Designing a minibinder against a Lactobacillus crispatus Fido domain protein

This site on the Fido domain-containing protein from Lactobacillus crispatus posed a problem of mixed chemistry. Its helices carried leucines among charges of both signs, and its loops mixed glycines with aromatic rings. A binder covering such a surface has to make up for the water it strips from polar groups.

The target sequence was: MLYPDKFYLTQDLNRRFARTNLARLIFSDLHFEKTNISLIQTQLVADGLNIERASEKDKERIIRLKRAWQYIINENKVLSLDIELKIHLLLTGYGFRDNLNYKQEEKFFDELMNNDTSTTDKAMTLMYHNMRNQLFWGGNKRTATLAANKLMIDHGAGLINAPLDKWDRWNKLISQYYLTGKMNMLKDWTYENGIQGVVLNNNSDLPKPDINPEDYD

The starting 67-residue minibinder was: SEKEKLIKEIKKYLKIAIEKIKKDSGSNSGSDPDLEFYKKGYNSDVLRNSSIKILEIHLDALKEIFE

In silico complex, binder last:
């Protein structure tokens, strides 16, 4: 299996991982938007505190990202193109682009979800498909990232989140993908660098399957 | 019709959003890309061309934002 899942969390543990990292995840997603806001300022605004040094536009972006992240963390319905639309509406307030062939995109989505591939593979493919195909008027990168992470969270596969110290490399690879349509280098990089999760500990940990080479002998 | 009722309610929230941006931004409201997109939704045939299902999702999201 290409891109096997790196994490095998419960949905509840994956939801908790996202909740405890909410400010950091919002802060990462703000980097799609050219802002000067800090992680600490992001945390304060996300906690409902007013900070005068942040612009009203940046505060609104943080509040919308918080709302959209909380939606994907708490939503029990299975990911669908309808849920992708709601994510986008929560983030930006506007919907699909005028000429979107919704039926064709729904068919792509259904075929992808039925493939014999890992959750992580599906999530990366969905994310980059949605980015390049421009399903929406704008905010396609943020929406695609959150939609992919709803799939990851629902199946306990961790999160897709590019490290900030590698953000320039990630944007360069996305730009190359936009030019060529070839997703494989970008998925390889994302799999190596951008899959995050939690290592379970003593009292709440699920036993990890232990495949000892001696057991095969 | 049910579709016309949904569109009327969606436009009510879009009007609230437009007025809020104008109030918060003052003289800079014309350059806000969110304002342009809310105006497009308010003034275009996109809502009339949308299915009832899509309109319901739209209204649900607006209610979550403004309620």
């Amino acid at each position: 299996m290409l891109y096997p899942d790196k994490f095998y969390l419960t949905q509840d543990l994956n939801r908790r991982f996202a909740r405890t990292n909410l400010a950091r995840l919002i802060f990462s997603d703000l980097h799609f938007e050219k802002t000067n806001i800090s992680l600490i300022q992001t945390q304060l605004v996300a906690d409902g505190l007013n900070i005068e040094r942040a612009s009203e536009k940046d505060k609104e972006r943080i509040i919308r990202l918080k709302r959209a992240w909380q939606y994907i963390i708490n939503e029990n319905k299975v990911l669908s193109l309808d849920i992708e639309l709601k994510i986008h509406l929560l983030l930006t307030g506007y919907g699909f682009r005028d000429n979107l062939n919704y039926k064709q995109e729904e068919k792509f989505f259904d075929e992808l979800m039925n493939n014999d591939t890992s959750t992580t593979d599906k999530a990366m493919t969905l994310m980059y498909h949605n980015m390049r195909n421009q399903l929406f008027w704008g905010g396609n990168k943020r929406t695609a990232t959150l939609a992919a992470n709803k799939l990851m969270i629902d199946h306990g596969a961790g999160l897709i989140n590019a490290p900030l110290d590698k953000w320039d490399r990630w944007n360069k690879l996305i730009s190359q993908y936009y030019l060529t349509g070839k997703m494989n280098m970008l998925k390889d990089w994302t799999y190596e660098n951008g899959i995050q999760g939690v290592v379970l500990n003593n009292n709440s940990d699920l036993p990890k399957p232990d495949i000892n080479p001696e057991d095969y002998d | 019709s049910e579709k016309e009722k949904l569109i009327k309610e969606i436009k009510k929230y879009l009007k609230i959003a437009i007025e809020k941006i104008k109030k918060d931004s003052g003289s800079n409201s014309g350059s806000d890309p969110d304002l342009e997109f809310y105006k497009k939704g308010y003034n275009s045939d996109v809502l009339r061309n949308s299915s009832i299902k899509i309109l319901e999702i739209h209204l649900d999201a607006l209610k979550e934002i403004f309620e």

All structures and outcomes here were computed, and none was confirmed by experiment. Each candidate made substitutions in the incumbent, meaning the best binder design up to that point.

The first candidate combined A61L and E64Q in the binder's fourth helix. Ala61 rested against target Leu89, while Glu64 formed a salt bridge with target Lys86 and touched Leu90. The variant showed reduced predicted binding, and the model could not place it reliably. Crowding by leucine or loss of the charge pair could have been responsible.

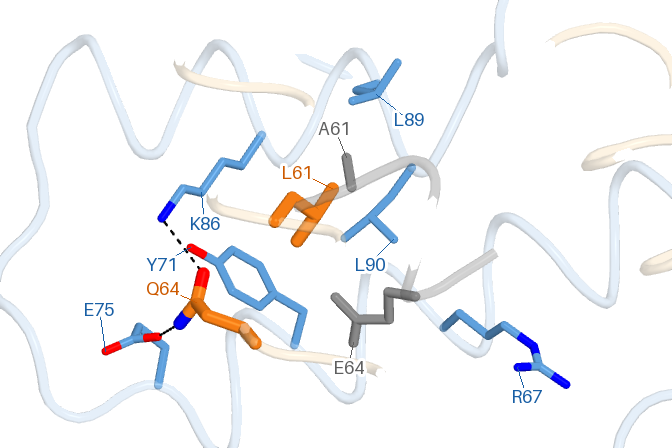
A61L and E64Q near target Lys86, Leu89 and Leu90, with old side chains gray, new ones orange and target residues blue. Dashes in these pictures mark polar contacts in a single prediction; only those that persist from model to model count as bonds in the text.

Next came D34E with I57W. Asp34, in the binder's second helix, paired with target Lys57 and Arg64, and Ile57, in the fourth, lay against target Asp82, Leu85 and Lys86. The pair was worth a look, because it sharply impaired predicted binding. No dependable complex emerged to show whether the longer acid or the bulky ring was at fault.

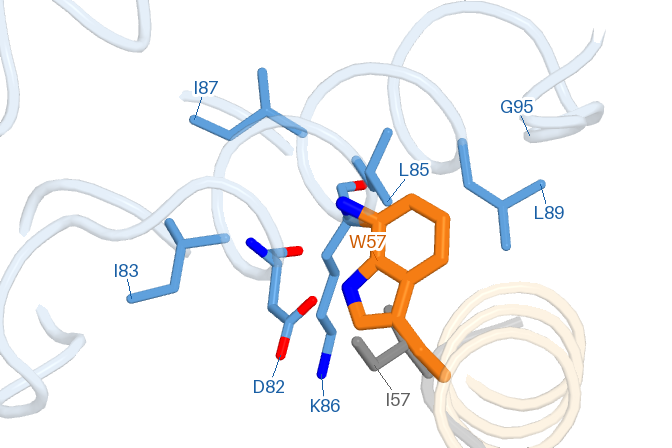
I57W among target Asp82, Leu85, Lys86 and Leu89.

I57W was then tried alone, replacing the same isoleucine beside target Leu85. Per the model, it probably impaired recognition severely, so tryptophan was enough to do the damage. Its placement was uncertain, but a rigid double ring may have been too wide to fit between the helices.

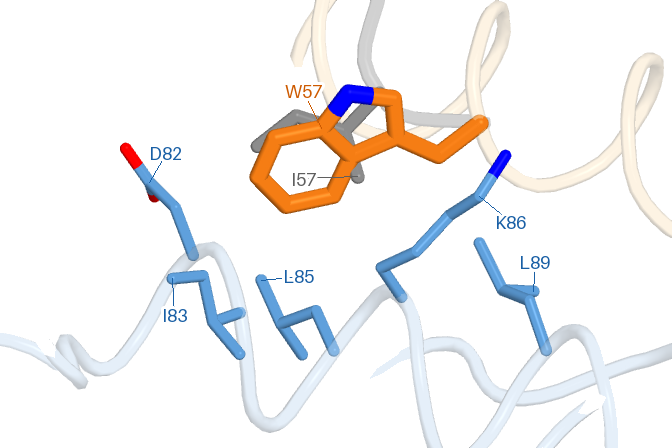
I57W alone, with target Asp82, Leu85, Lys86 and Leu89.

E64R reversed the charge of the binder glutamate paired with target Lys86. The variant showed greatly reduced predicted binding and no trustworthy binding mode. Repulsion was the likely cause, since an arginine there would face the target's lysine.

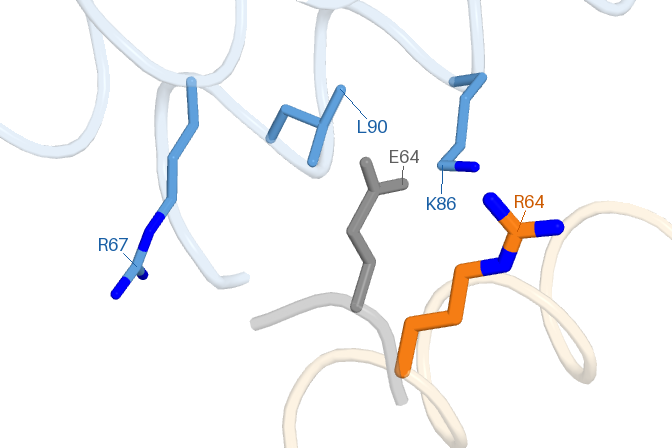
E64R beside target Arg67, Lys86 and Leu90.

F37H and D60N altered two separate patches. Phe37, in the binder's second helix, sat against target Tyr94 and Trp137, and Asp60, in the fourth, bridged to target Lys86. This candidate deserved a look, because it badly weakened modelled binding. With no reliable structure, the loss could not be divided between a more polar ring and a neutralized acid.

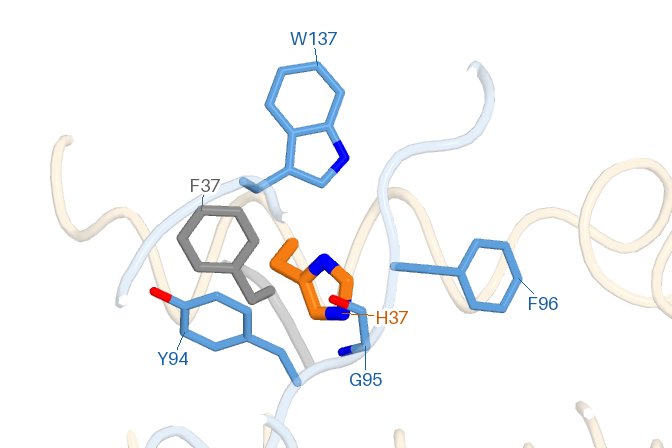
F37H near target Tyr94, Phe96 and Trp137.

D34E returned alongside K53I. Binder Asp34 held target Lys57 and Arg64, while Lys53 on the fourth helix made a salt bridge with target Asp82. The model indicated that recognition probably suffered heavily, and it left the arrangement unresolved. Isoleucine could not have kept the lysine's charge pair, though the longer acid may also have contributed.

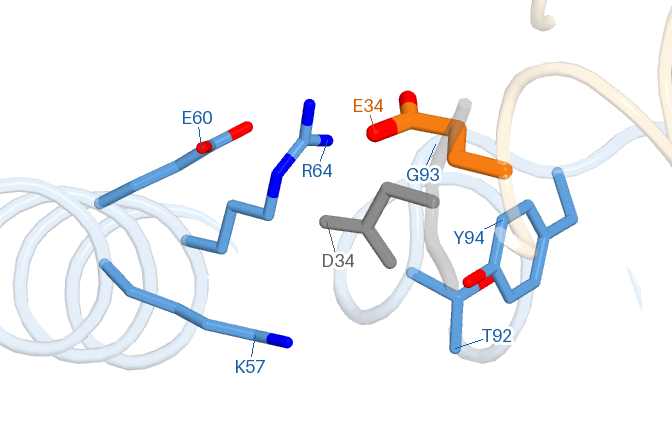
D34E with target Lys57, Arg64 and Tyr94.

F37L and I65F removed a binder ring from target Tyr94 and Trp137 and added one where Ile65, on the fourth helix, met target Leu90. The variant showed much weaker predicted binding and could not be positioned with confidence. Both substitutions stayed hydrophobic, which suggested that shape mattered at one position at least.

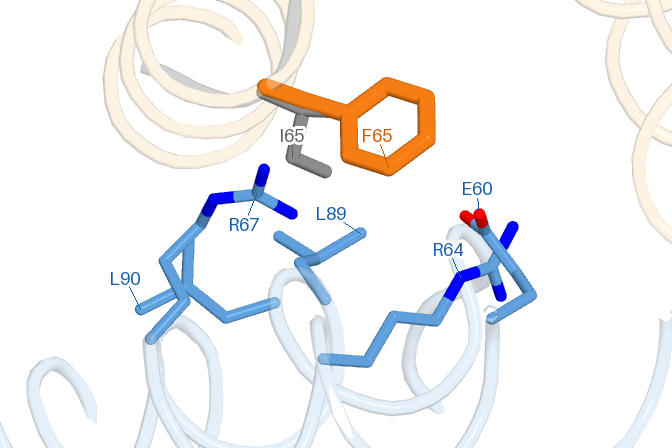
I65F near target Arg64, Arg67 and Leu90, with the variant overlaid on the earlier design's pose.

Another candidate joined P33E to F37H in the second helix. Binder Pro33 had no lasting target contact, whereas Phe37 touched target Tyr94 and Trp137. The combination was notable because it cut predicted binding steeply. No credible complex was available, but either poorer aromatic packing or a change in local backbone shape was plausible.

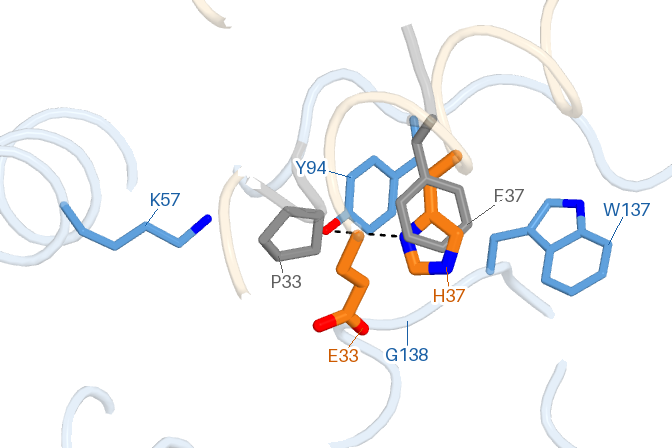
P33E and F37H with target Lys57, Tyr94 and Trp137.

D32Q and H58R followed. Asp32, in a binder loop, paired with target Lys57, and His58, on the fourth helix, leaned on target Leu89. Per the model, recognition was probably far poorer, with no settled orientation. A lost salt bridge or a long cation beside leucine could each have explained it. The starting design remained the incumbent.

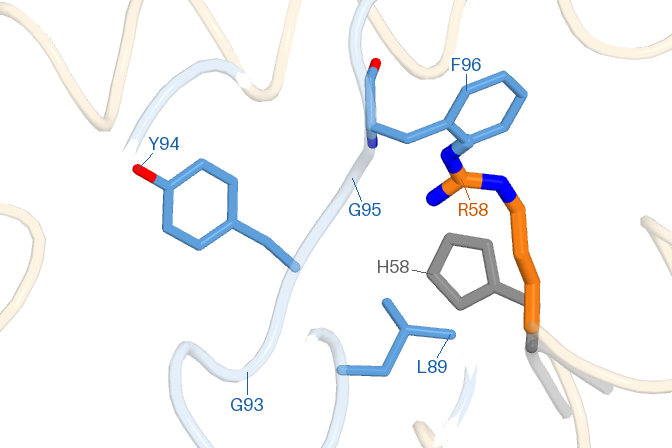
H58R near target Leu89, Gly93 and Gly95.

D24W replaced an aspartate in the binder's first helix that had no consistent partner on the target. The variant showed greatly improved predicted binding and became the incumbent. Trp24 lay across target Glu56, Lys57 and Glu60. Elsewhere, binder His58 gained a hydrogen bond to the backbone of target Gly93, and binder Ala61 reached target Lys86 and Leu90. Charged side chains have hydrocarbon stems, and the broad indole probably used these as a packing surface. Removing an acid near the target's glutamates may have helped too.

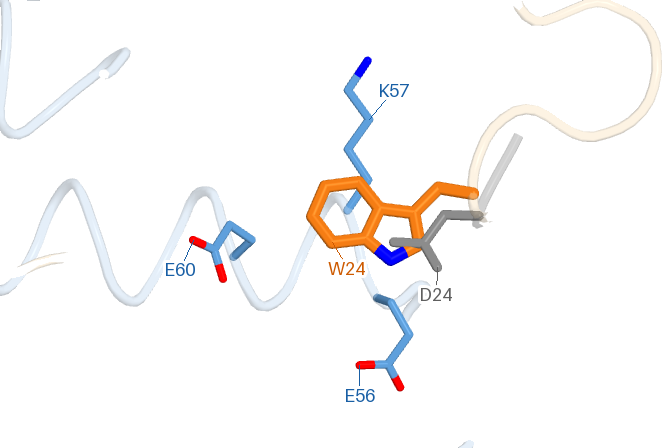
D24W with target Glu56, Lys57 and Glu60, with the old binder overlaid on the new pose.

On that background came K40N and E64W. Lys40, in the binder's second helix, lay on target Trp137. Binder Glu64 still met target Lys86 and Leu90, and its backbone hydrogen-bonded to target Arg67. The pair merited a look, because it strongly impaired computed binding. The geometry was unreliable, but shortening the lysine and replacing the acid with a bulky ring could both have cost contacts.

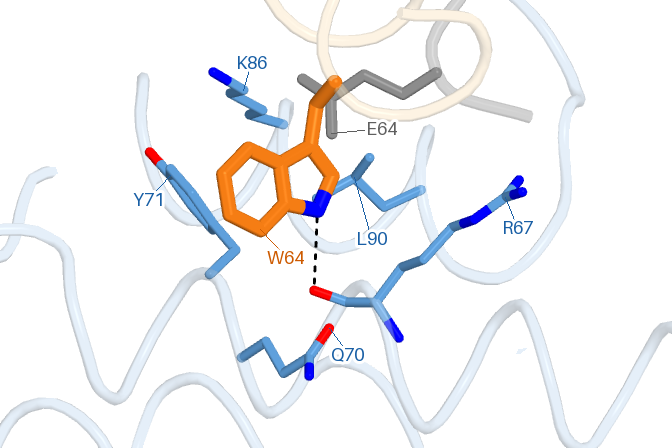
E64W beside target Arg67, Lys86 and Leu90.

Y38M was paired with E64Q. Tyr38, in the binder's second helix, hydrogen-bonded to target Arg64 and the Thr92 backbone while touching Gly93 and Tyr94, and binder Glu64 bridged to target Lys86. By the model's account, recognition probably fell a long way. Met38 retained only target Tyr94, and Gln64 only target Leu90. Binder Tyr42 picked up packing on the target loop, but binder His58 lost its hydrogen bond there. Packing alone apparently could not replace the polar interactions, although neither substitution was isolated.

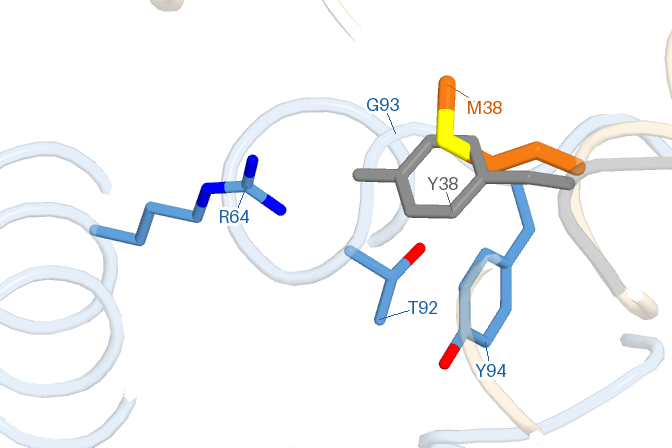
Y38M with target Arg64, Thr92, Gly93 and Tyr94.

W24Y and F37H changed two binder rings. Trp24 covered target Glu56, Lys57 and Glu60, and Phe37 contacted target Tyr94, Trp137 and Gly138. The variant showed reduced predicted binding. Tyr24 no longer reached target Lys57, His37 lost target Gly138, and the salt bridge from binder Asp34 to target Lys57 disappeared. The smaller rings probably covered their patches less fully, despite new contacts from binder Tyr42.

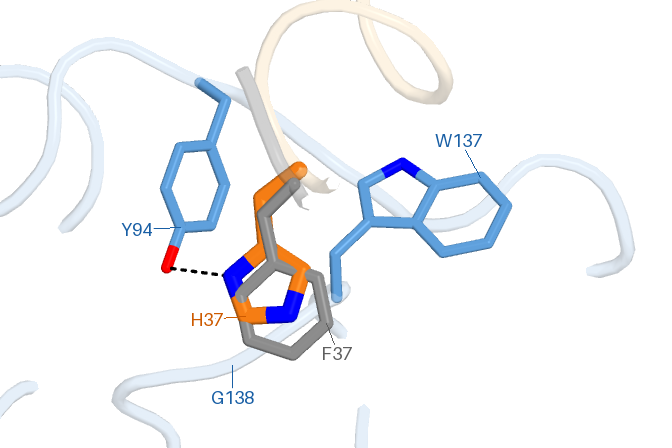
F37H against target Tyr94, Trp137 and Gly138.

I57M and D60E lengthened two side chains on the fourth helix. In the incumbent, Ile57 touched target Asp82 and Lys86, while Asp60 only grazed that lysine. The pair was worth a look, because it improved predicted binding, and both substitutions were kept. Met57 spanned target Asp82, Leu85, Lys86 and Leu89, and binder Glu60 formed a salt bridge with target Lys86. Binder Asp34 also gained a hydrogen bond to target Tyr94, though some packing was lost elsewhere. Flexible methionine may have fitted where tryptophan could not, and glutamate probably supplied reach, but their contributions could not be separated.

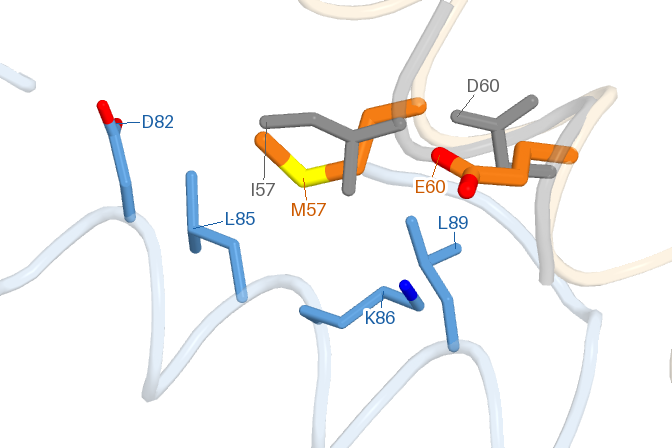
I57M and D60E with target Asp82, Leu85, Lys86 and Leu89.

K40R and E60R put arginines at binder Lys40, which rested on target Trp137, and binder Glu60, newly paired with target Lys86. Per the model, this probably damaged recognition severely, and no convincing complex was found. Like E64R, the candidate put a positive charge near target Lys86, so repulsion was a reasonable guess, though K40R could have shared the blame.

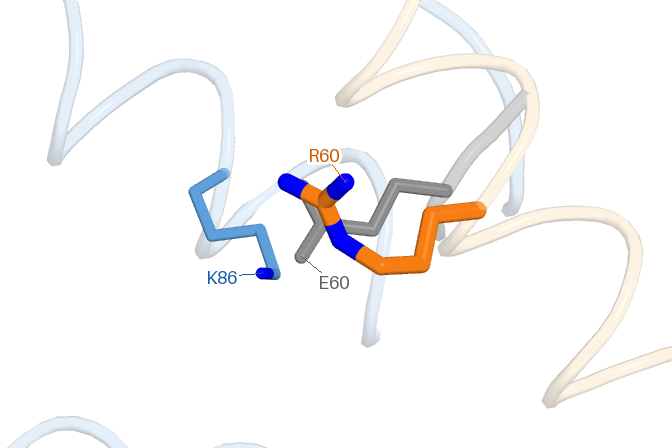
E60R beside target Lys86.

S25L and S29A replaced binder serines in the first helix and the following loop, neither in regular contact with the target. The variant showed improved predicted binding and became the incumbent. Leu25 merely brushed target Lys57, and Ala29 found no stable partner. Binder Asp34 gained packing against target Lys57, and binder Tyr38 regained target Gly93. The new side chains' own contacts did not explain the gain, which may have come from steadying the binder's fold.

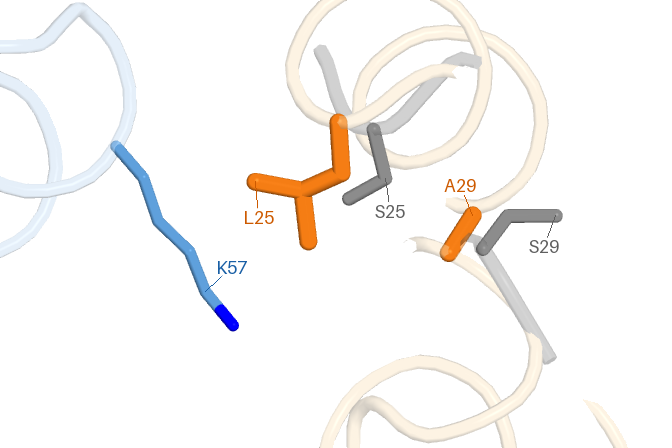
S25L and S29A with target Lys57.

F37N exchanged the binder ring that met target Tyr94, Trp137 and Gly138 for a small amide. It was instructive because it drastically lowered predicted binding. The model offered no secure placement, but this lone substitution suggested a need for a large nonpolar ring, consistent with the losses in every candidate carrying histidine or leucine there.

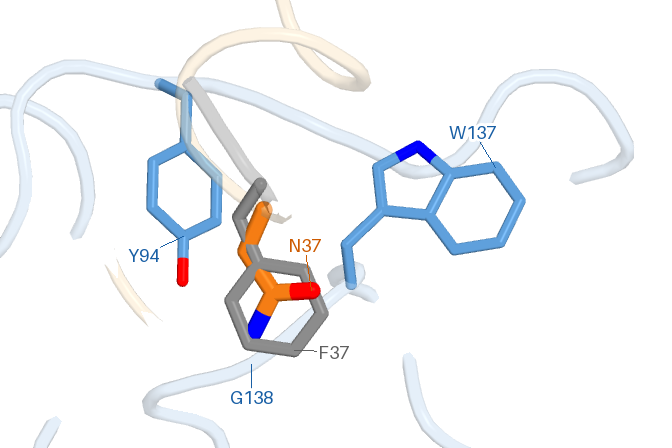
F37N near target Tyr94, Trp137 and Gly138.

The best design overall carried D24W, S25L, S29A, I57M and D60E. Its interface was confidently modelled, and its predicted binding was far better than that of the starting design.

Its sequence was: SEKEKLIKEIKKYLKIAIEKIKKWLGSNAGSDPDLEFYKKGYNSDVLRNSSIKILEMHLEALKEIFE

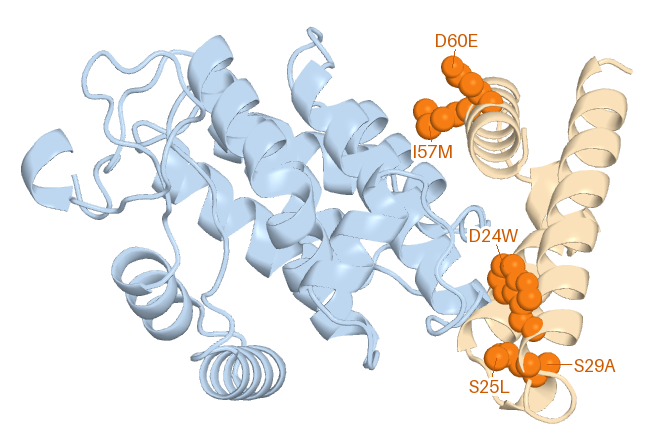
The final complex, with the target pale blue, the binder pale orange and side chains that differ from the start as orange spheres.

For this target, the predictions favored a binder with three aromatic anchors: Trp24 across target Glu56, Lys57 and Glu60, Phe37 against target Tyr94 and Trp137, and Tyr38 hydrogen-bonding to target Arg64 and the Thr92 backbone. Single substitutions supported the first two. On the fourth helix, they favored a flexible hydrophobic residue at 57, a small one at 61, and glutamates at 60 and 64 around target Lys86. On weaker evidence from paired substitutions, they also favored binder Leu25 and Ala29, and keeping binder Asp32 and Asp34 by target Lys57, binder Lys53 by target Asp82, and binder Lys40, His58 and Ile65 as they were. The changes to avoid were tryptophan at binder position 57, smaller or more polar residues at 37, and positive charge facing target Lys86.